Single edits to a nanobody against a beta-ketoacyl synthase-like domain

The starting design is a 117-residue nanobody that sits against strands and neighbouring loops formed by both ends of its target's chain. The target is a beta-ketoacyl synthase-like N-terminal domain-containing protein from Burkholderiaceae. All structures and binding outcomes described here are computed by a model, not measured.

Target sequence: MTPLFVDAVEMLGPGVRDWAQGAALLREPCDGALGDLPSGEPSMLAPNERRRTTTAIRLALRVTEQLAARAPLDVSLIASVFTSSAGDLHVTDRVCMALGQPGAPVSPIHFHNIVHNATAGYWSIGAHAQAGSVSLSAGEASFAAGLLEALSIVVSEQAPVLLVSYEQPAPAIIDRHLPICAPFATAMLVSGRALGARGWALNVERIPGCPASRMTHPAWEDLRAGNAAARALPLLECMATDRRERIFLDAGGAASVAVDIAPIGRA

Starting design: QVQLVESGGGLVQPGGSLRLSCAASRSLSDFVEMGWYRQAPGKERESVASHGRGGVTNYADSVKGRFTISRDNAKNTVYLQMNSLKPEDTAVYYCTTLTIRPLRESWGQGTQVTVSS

The predicted pose of the binder on its target:
Amino acid sequence: MTPLFVDAVEMLGPGVRDWAQGAALLREPCDGALGDLPSGEPSMLAPNERRRTTTAIRLALRVTEQLAARAPLDVSLIASVFTSSAGDLHVTDRVCMALGQPGAPVSPIHFHNIVHNATAGYWSIGAHAQAGSVSLSAGEASFAAGLLEALSIVVSEQAPVLLVSYEQPAPAIIDRHLPICAPFATAMLVSGRALGARGWALNVERIPGCPASRMTHPAWEDLRAGNAAARALPLLECMATDRRERIFLDAGGAASVAVDIAPIGRA
Amino acid sequence: QVQLVESGGGLVQPGGSLRLSCAASRSLSDFVEMGWYRQAPGKERESVASHGRGGVTNYADSVKGRFTISRDNAKNTVYLQMNSLKPEDTAVYYCTTLTIRPLRESWGQGTQVTVSS
């Protein structure tokens, strides 16, 4: 049985520009509403490539670029898992609006992005990444599914994995049916043996369904409940506070994912 | 359950050396981390050194360069080599282990180290 390790973590979200800020807010939450997503763009893409991306793709690449800067290895050389509940909803909205008008043309660029999971492709282009990538969606269980996929790859390839979970609010017409309350993304370097001086040990297992772990602060809980990538927040809180804890993530159907977590390297 | 047996403590003069041993009742590969804590009279326990499963070691600032944590997988034993000992190192030293399946921290009974003229 091989435990997992998280060797680096990053996050972007409402009022959170990076892991350092996010961890501080998780340790000592402020009263009131969370702020807005800080502005920024991924620097790994050339301008013409960037113009072809969507906000969701750029959110995923931003958090990945920030993780890459802090990771103890070159993340462009390792396998990656990208997970999001609905893919790129902005492109879907533009196609739906165009189809609602007789004779209106559908942009080939927008249709191409719907048919292909573009995020992994732009990661490969921007970082010159040649290692394999997995793209998956599992609705509200997308983070848990991504974590299980990362476990499977670490075990089968005996190599570290980049895990990226991201979620961008849908355009207005789609948002009525698939509400996402605010943007959120997290990235993790996952390994089968600790690679850095400080990190976290994890035991990840699929179990019969039980209630998912919640945040105690109402604004964080609203984010967790309203964003599939933010379902990682109970785990991120354990990391921010260095707690030894067992948490539960929804895994779809009548199943859950249990995560035991403990900090390591804390001399 | 994990049993931990410390040995190697004792009385030593300043500048001397000791090697603490911690024999575990299970394979060291079962632990995600092993470490040493100490508690001086009238003070709280503090972490001294840790050894992670990946081979990463960490040390408290007060012992860096003087103490070395190591392990012998064949003997299921973790060591703390303590060199250049100071009176401030006088404490009870505890071996600790961490498993993640199940999530559990285990402690030994402790071994006294006394640094005195």
């Amino acid at each position: 049985m091989t435990p997992l390790f998280v060797d680096a973590v990053e996050m972007l979200g409402p009022g959170v520009r990076d892991w350092a800020q996010g961890a501080a807010l998780l340790r000592e939450p402020c009263d009131g509403a969370l702020g807005d997503l800080p502005s920024g763009e991924p620097s790994m893409l050339a301008p013409n490539e960037r113009r072809r991306t969507t906000t969701a793709i750029r959110l995923a690449l931003r958090v990945t670029e920030q993780l890459a800067a802090r990771a103890p290895l070159d993340v462009s050389l390792i396998a990656s898992v990208f997970t999001s509940s609905a893919g790129d909803l902005h492109v879907t909205d533009r196609v739906c609006m165009a189809l609602g008008q007789p004779g209106a043309p559908v942009s080939p660029i927008h249709f191409h992005n719907i048919v292909h999971n573009a995020t992994a492709g732009y990661w490969s282009i921007g970082a010159h990444a040649q290692a394999g990538s997995v793209s998956l969606s599992a609705g509200e269980a997308s983070f848990a599914a991504g974590l299980l996929e990362a476990l499977s790859i670490v075990v089968s390839e005996q190599a570290p994995v980049l895990l990226v979970s991201y979620e961008q609010p849908a355009p207005a017409i789609i948002d009525r049916h698939l509400p996402i309350c605010a943007p959120f993304a997290t990235a993790m370097l996952v390994s089968g043996r600790a690679l850095g001086a400080r990190g976290w040990a994890l035991n990840v297992e699929r179990i019969p369904g039980c209630p998912a772990s919640r945040m105690t602060h109402p604004a964080w809980e609203d984010l967790r409940a309203g964003n599939a990538a933010a379902r990682a927040l109970p785990l991120l809180e354990c990391m921010a506070t260095d707690r030894r804890e067992r948490i539960f993530l929804d895994a779809g159907g009548a199943a859950s994912v249990a995560v035991d977590i403990a900090p390591i390297g804390r001399a | 359950q994990v049993q931990l047996v410390e040995s190697g403590g004792g009385l030593v003069q300043p500048g001397g050396s000791l090697r603490l041993s911690c024999a575990a009742s299970r394979s060291l590969s079962d632990f995600v981390e092993m470490g040493w804590y100490r508690q001086a009279p009238g003070k709280e326990r503090e972490s001294v050194a840790s050894h992670g499963r990946g081979g990463v070691t960490n040390y408290a600032d007060s012992v860096k360069g003087r103490f070395t944590i190591s392990r012998d997988n064949a003997k299921n034993t973790v060591y703390l080599q303590m060199n250049s000992l100071k009176p401030e190192d006088t404490a009870v030293y505890y071996c600790t282990t961490l498993t993640i399946r199940p999530l559990r921290e285990s402690w030994g009974q402790g071994t006294q180290v006394t640094v005195s003229s």

Residues are numbered sequentially along each chain, not by an antibody scheme. In the binder's CDR1, V32 rests on target P3, F5 and A201, while E33 touches target I264 and hydrogen-bonds to the backbone of G265. CDR2 meets the target's N-terminus and loops, and CDR3 lies against its strands, with binder E105 forming a salt bridge to target R244. Each trial makes one edit to the working design, the best so far, and is compared with it.

Trial 1 makes the edit I100S in CDR3, and the variant is predicted to bind far more weakly. The isoleucine lies across target A201, L202, N203, D260 and I261, all in strands. With serine, the model cannot place the binder reliably. A small polar side chain probably leaves this surface uncovered, so I100 stays.

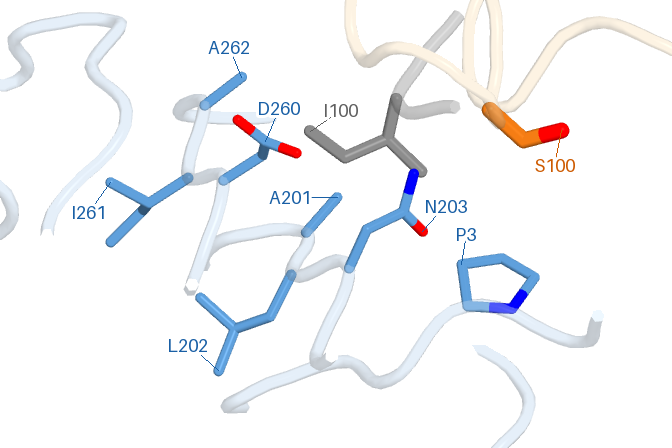
I100S near target A201, L202, N203, D260 and I261, with the old side chain in gray, the new one in orange and target residues in blue. In every panel, a dashed line is a polar contact in that particular model; the text counts only contacts that most of the models share.

In trial 2, N58H in CDR2 greatly reduces predicted binding. The asparagine hydrogen-bonds to the backbone of target A197 and touches G265 and A267, whereas the histidine variant has no dependable binding mode. Histidine can also form hydrogen bonds, but its ring may not match the reach and geometry of the amide.

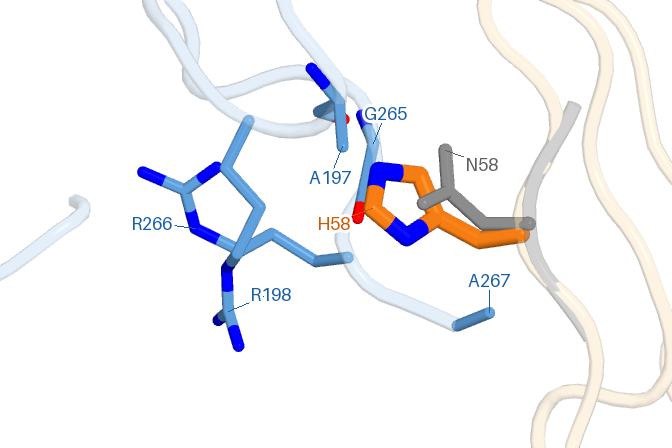
N58H, laid onto the earlier design's pose, near target A197, G265 and A267.

Trial 3 tests R101K in CDR3, which is predicted to be advantageous. Arginine contacts target M1 and N203. Lysine gives up M1, keeps N203 and forms a salt bridge with target E205. Both side chains are positive, so the gain probably comes from where the charge is placed. K101 enters the working design.

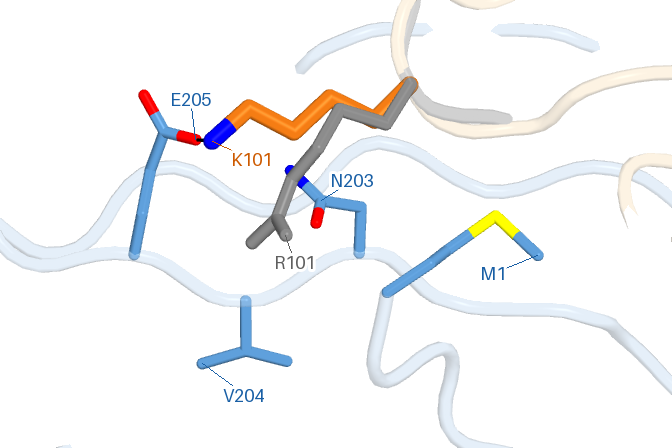
R101K beside target M1, N203 and E205.

With L103N, the CDR3 edit of trial 4, the design is much less likely to bind, by the model. Leucine leans on target R244 and E245, and asparagine leaves the binder's position uncertain. Although these target residues are charged, their side chains have hydrocarbon stems, which plausibly suit leucine better than a polar amide.

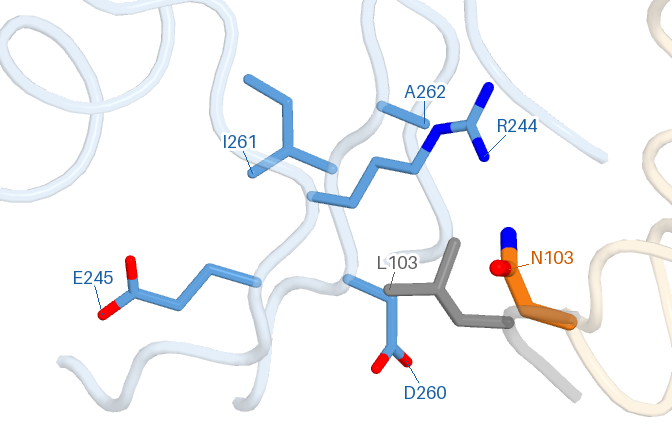
L103N, laid onto the earlier design's pose, near target R244 and E245.

Trial 5 introduces S50R in CDR2, and predicted binding falls sharply. Serine only grazes target G265, R266 and A267, and no convincing complex emerges with arginine. The long, positive side chain may crowd the target's tail or be repelled by its R266.

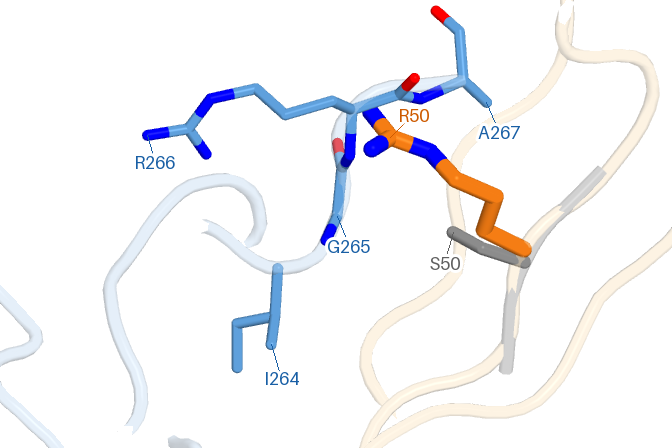
S50R, laid onto the earlier design's pose, near target G265, R266 and A267.

The CDR2 edit R53Y, in trial 6, gives a design predicted to bind more tightly. Tyrosine keeps the arginine's contacts with target P3 and F5 and adds R193, although binder framework residue S47 loses touch with target A267. An uncharged ring is a plausible match for proline and phenylalanine, and it removes a positive charge near target R193. Y53 is carried forward.

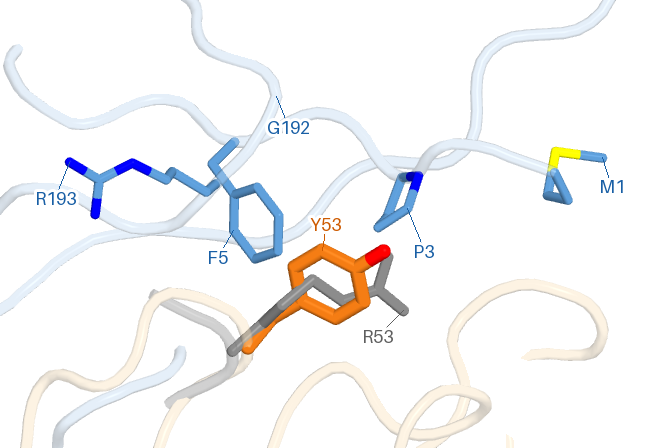
R53Y with target P3, F5 and R193.

Trial 7 makes the edit N58F, which is predicted to be severely damaging. Phenylalanine lies against target G265, R266 and A267, but the hydrogen bond to the A197 backbone is gone. The ring's packing apparently cannot replace that bond, and N58 is retained.

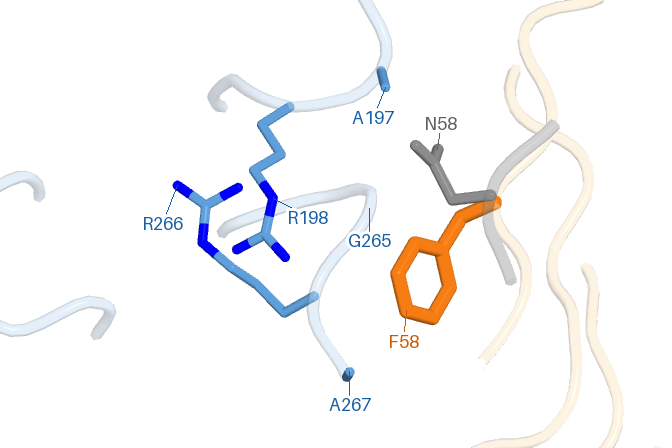
N58F among target A197, G265, R266 and A267.

In trial 8, V56F in CDR2 leaves predicted binding essentially unchanged. In the working design, valine only brushes the target loop from A194 to A197. Phenylalanine settles onto target L195, G196 and A197, and binder S47 regains target A267. The added contact brings no clear benefit, so the valine stays.

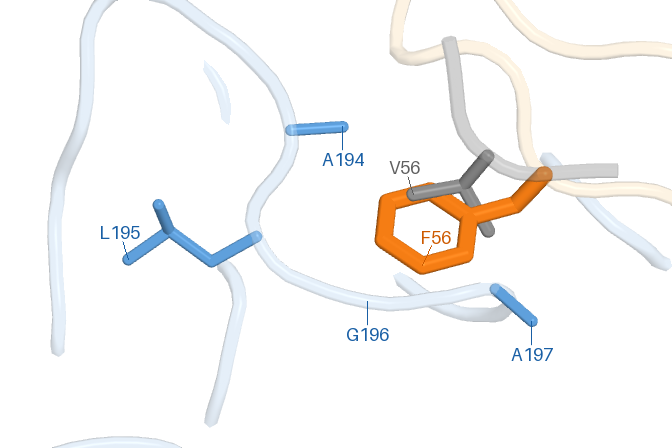
V56F along the target loop from A194 to A197.

Trial 9 tries V32Y in CDR1, and the variant is predicted to bind much worse. Valine sits against the nonpolar patch of target P3, F5 and A201, whereas tyrosine yields no trustworthy pose. The ring is probably too large for this space.

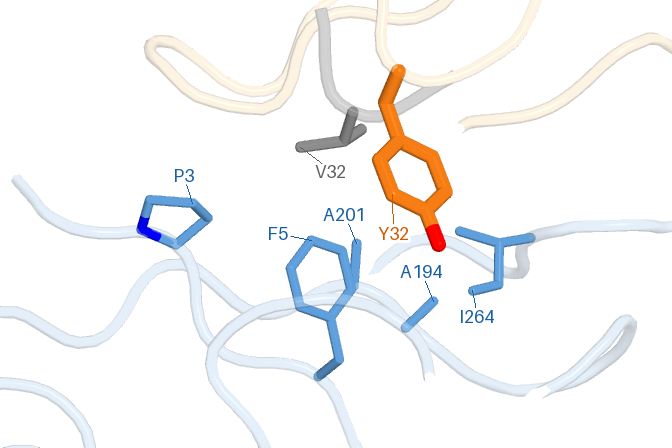
V32Y near target P3, F5 and A201.

Y59I, made in CDR2 in trial 10, is predicted to be tolerated, with no clear gain or loss. Tyrosine and isoleucine each make only glancing contact with target A267, which suggests a peripheral position. The working design keeps Y59.

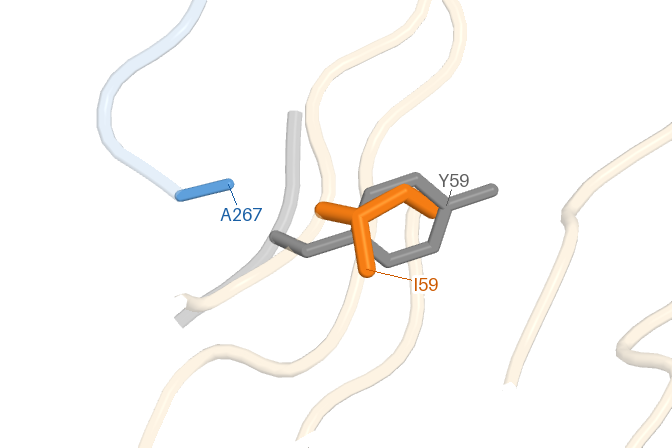
Y59I near target A267.

Trial 11 makes the edit Y53M, and predicted binding stays about level. Methionine retains target P3 and F5 but loses R193. Neither the aromatic ring nor the R193 contact therefore seems essential, and the earlier gain over arginine may reflect having an uncharged side chain on this patch. Y53 remains.

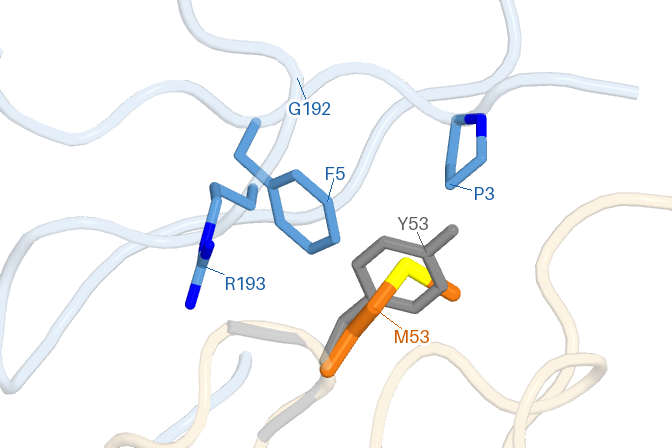
Y53M with target P3, F5 and R193.

In trial 12, L103F is predicted to weaken binding greatly. In place of leucine's contacts with target R244 and E245, the model finds no reliable arrangement. Taken with the asparagine result, this suggests that the position needs leucine's size and shape as well as its nonpolar character.

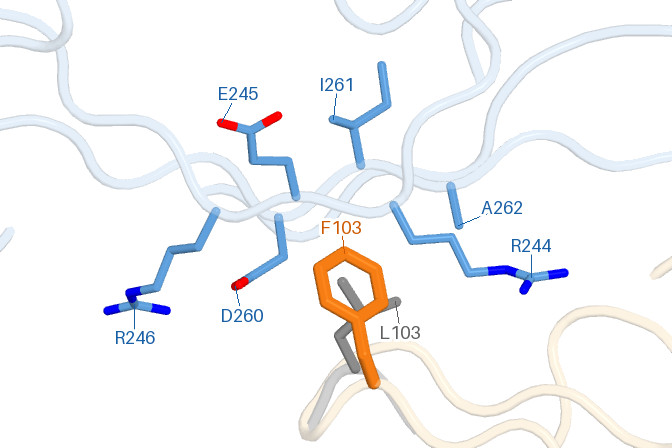
L103F, laid onto the earlier design's pose, near target R244, E245 and D260.

Trial 13 tests N58E, which makes the design far less likely to bind, by the model. Glutamate touches only target A267, losing G265 and the hydrogen bond to A197. It lacks the amide's hydrogen-bond donor and is also longer. Histidine, phenylalanine and glutamate all fare badly here, which points to a specific fit of asparagine to the target backbone.

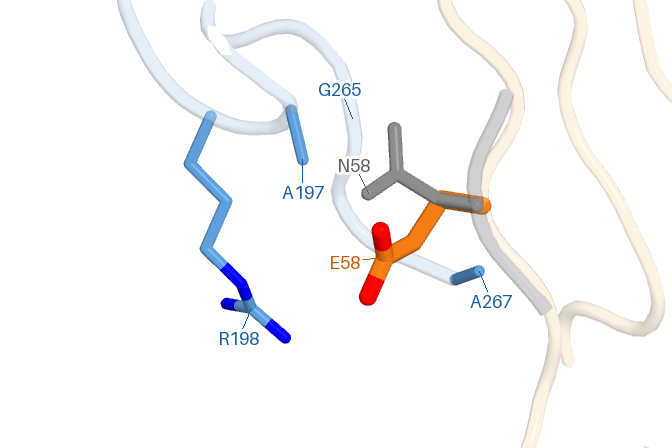
N58E near target A197, G265 and A267.

With G52L in CDR2, in trial 14, predicted binding is improved. Glycine has no consistent contact with the target, while leucine reaches its A194, I264 and G265. Binder S47 regains target A267, and binder N58 loses target G265. The leucine appears to fill a vacant, largely nonpolar space between a target loop and the C-terminal segment. L52 joins the working design.

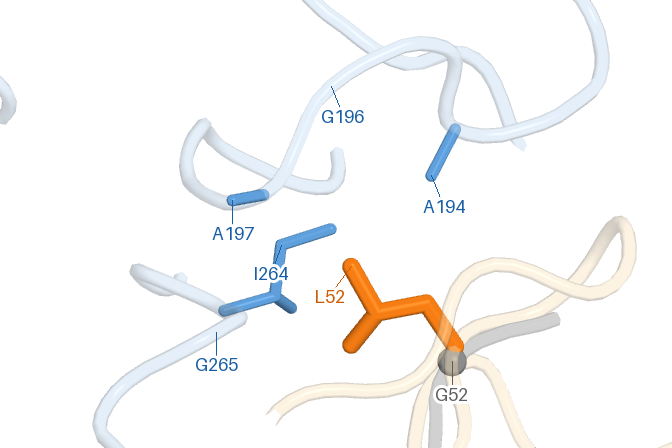
G52L among target A194, I264 and G265.

Trial 15 introduces V32I, and the variant is predicted to bind more weakly. Isoleucine touches the same target residues as valine, P3, F5 and A201, and binder N58 picks up target A267. These contacts do not explain the decline, though the extra carbon may strain a close fit.

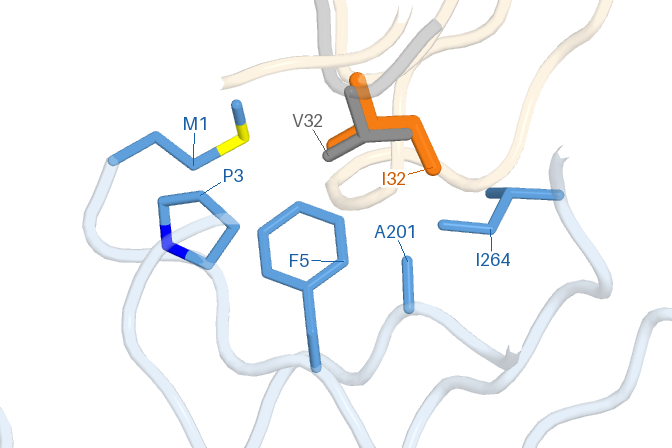
V32I against target P3, F5 and A201.

In trial 16, V56E is predicted to be strongly damaging. Valine skims the target loop from A194 to A197, whereas glutamate presses on its L195 and G196. Since the larger phenylalanine is tolerated, the likely cost is a negative charge set against a nonpolar loop with no partner to offset it.

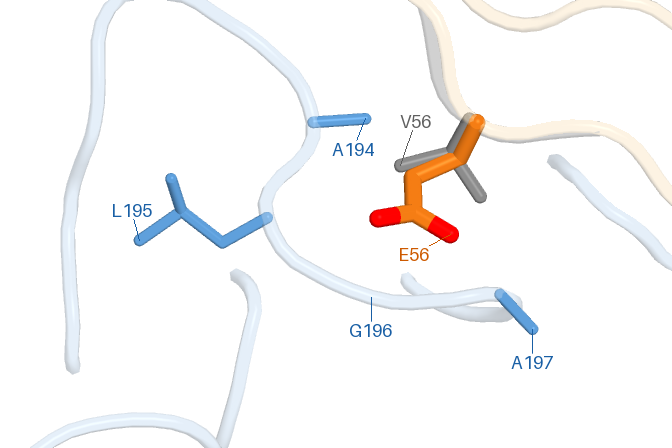
V56E along the target loop from A194 to A197.

Trial 17 makes the edit V32T, and predicted binding is greatly reduced. Threonine keeps target F5 but loses P3 and A201, while binder L103 gains a contact with target D260. Threonine is close to valine in shape, so its hydroxyl is the probable liability. With the tyrosine and isoleucine results, this suggests a site sensitive to both size and polarity.

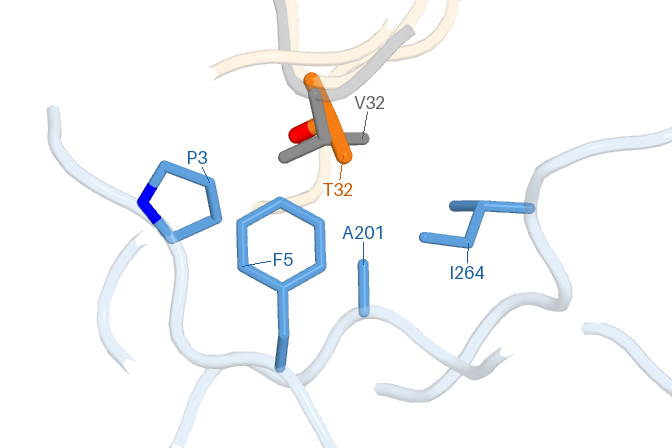
V32T near target P3, F5 and A201.

The best design overall is that of trial 14, which carries R101K, R53Y and G52L. It is predicted to bind far better than the starting design, and its interface is modelled with confidence. In this complex, binder Y53 also forms a backbone-to-backbone hydrogen bond with target A194.

Final design: QVQLVESGGGLVQPGGSLRLSCAASRSLSDFVEMGWYRQAPGKERESVASHLYGGVTNYADSVKGRFTISRDNAKNTVYLQMNSLKPEDTAVYYCTTLTIKPLRESWGQGTQVTVSS

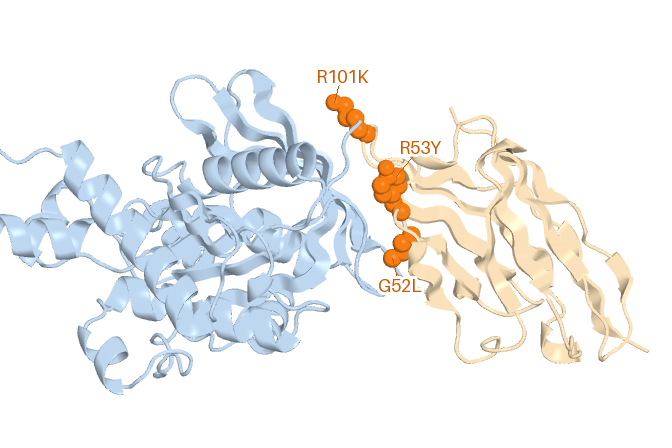
The whole final complex, with the target in pale blue, the binder in pale orange and the side chains that differ from the start as orange spheres.

Against this target, the predictions favor closely fitted nonpolar side chains at the heart of the interface. These are binder V32 on target P3, F5 and A201, binder I100 across the target strands, binder L103 on target R244 and E245, and binder L52 between target A194 and I264. Binder position 53 suits a sizeable uncharged residue, tyrosine or methionine. Among polar contacts, the predictions favor binder N58 bonded to the backbone of target A197, and binder K101 paired with target E205. Binder E33 and E105 keep their bonds to target G265 and R244, but no trial tests them.

The predictions disfavor small polar residues at binder positions 32, 100 and 103, larger side chains at 32 and 103, every tested replacement of N58, arginine at 50 and glutamate at 56. Positions 56 and 59 accept the nonpolar substitutions tried, without predicted gain.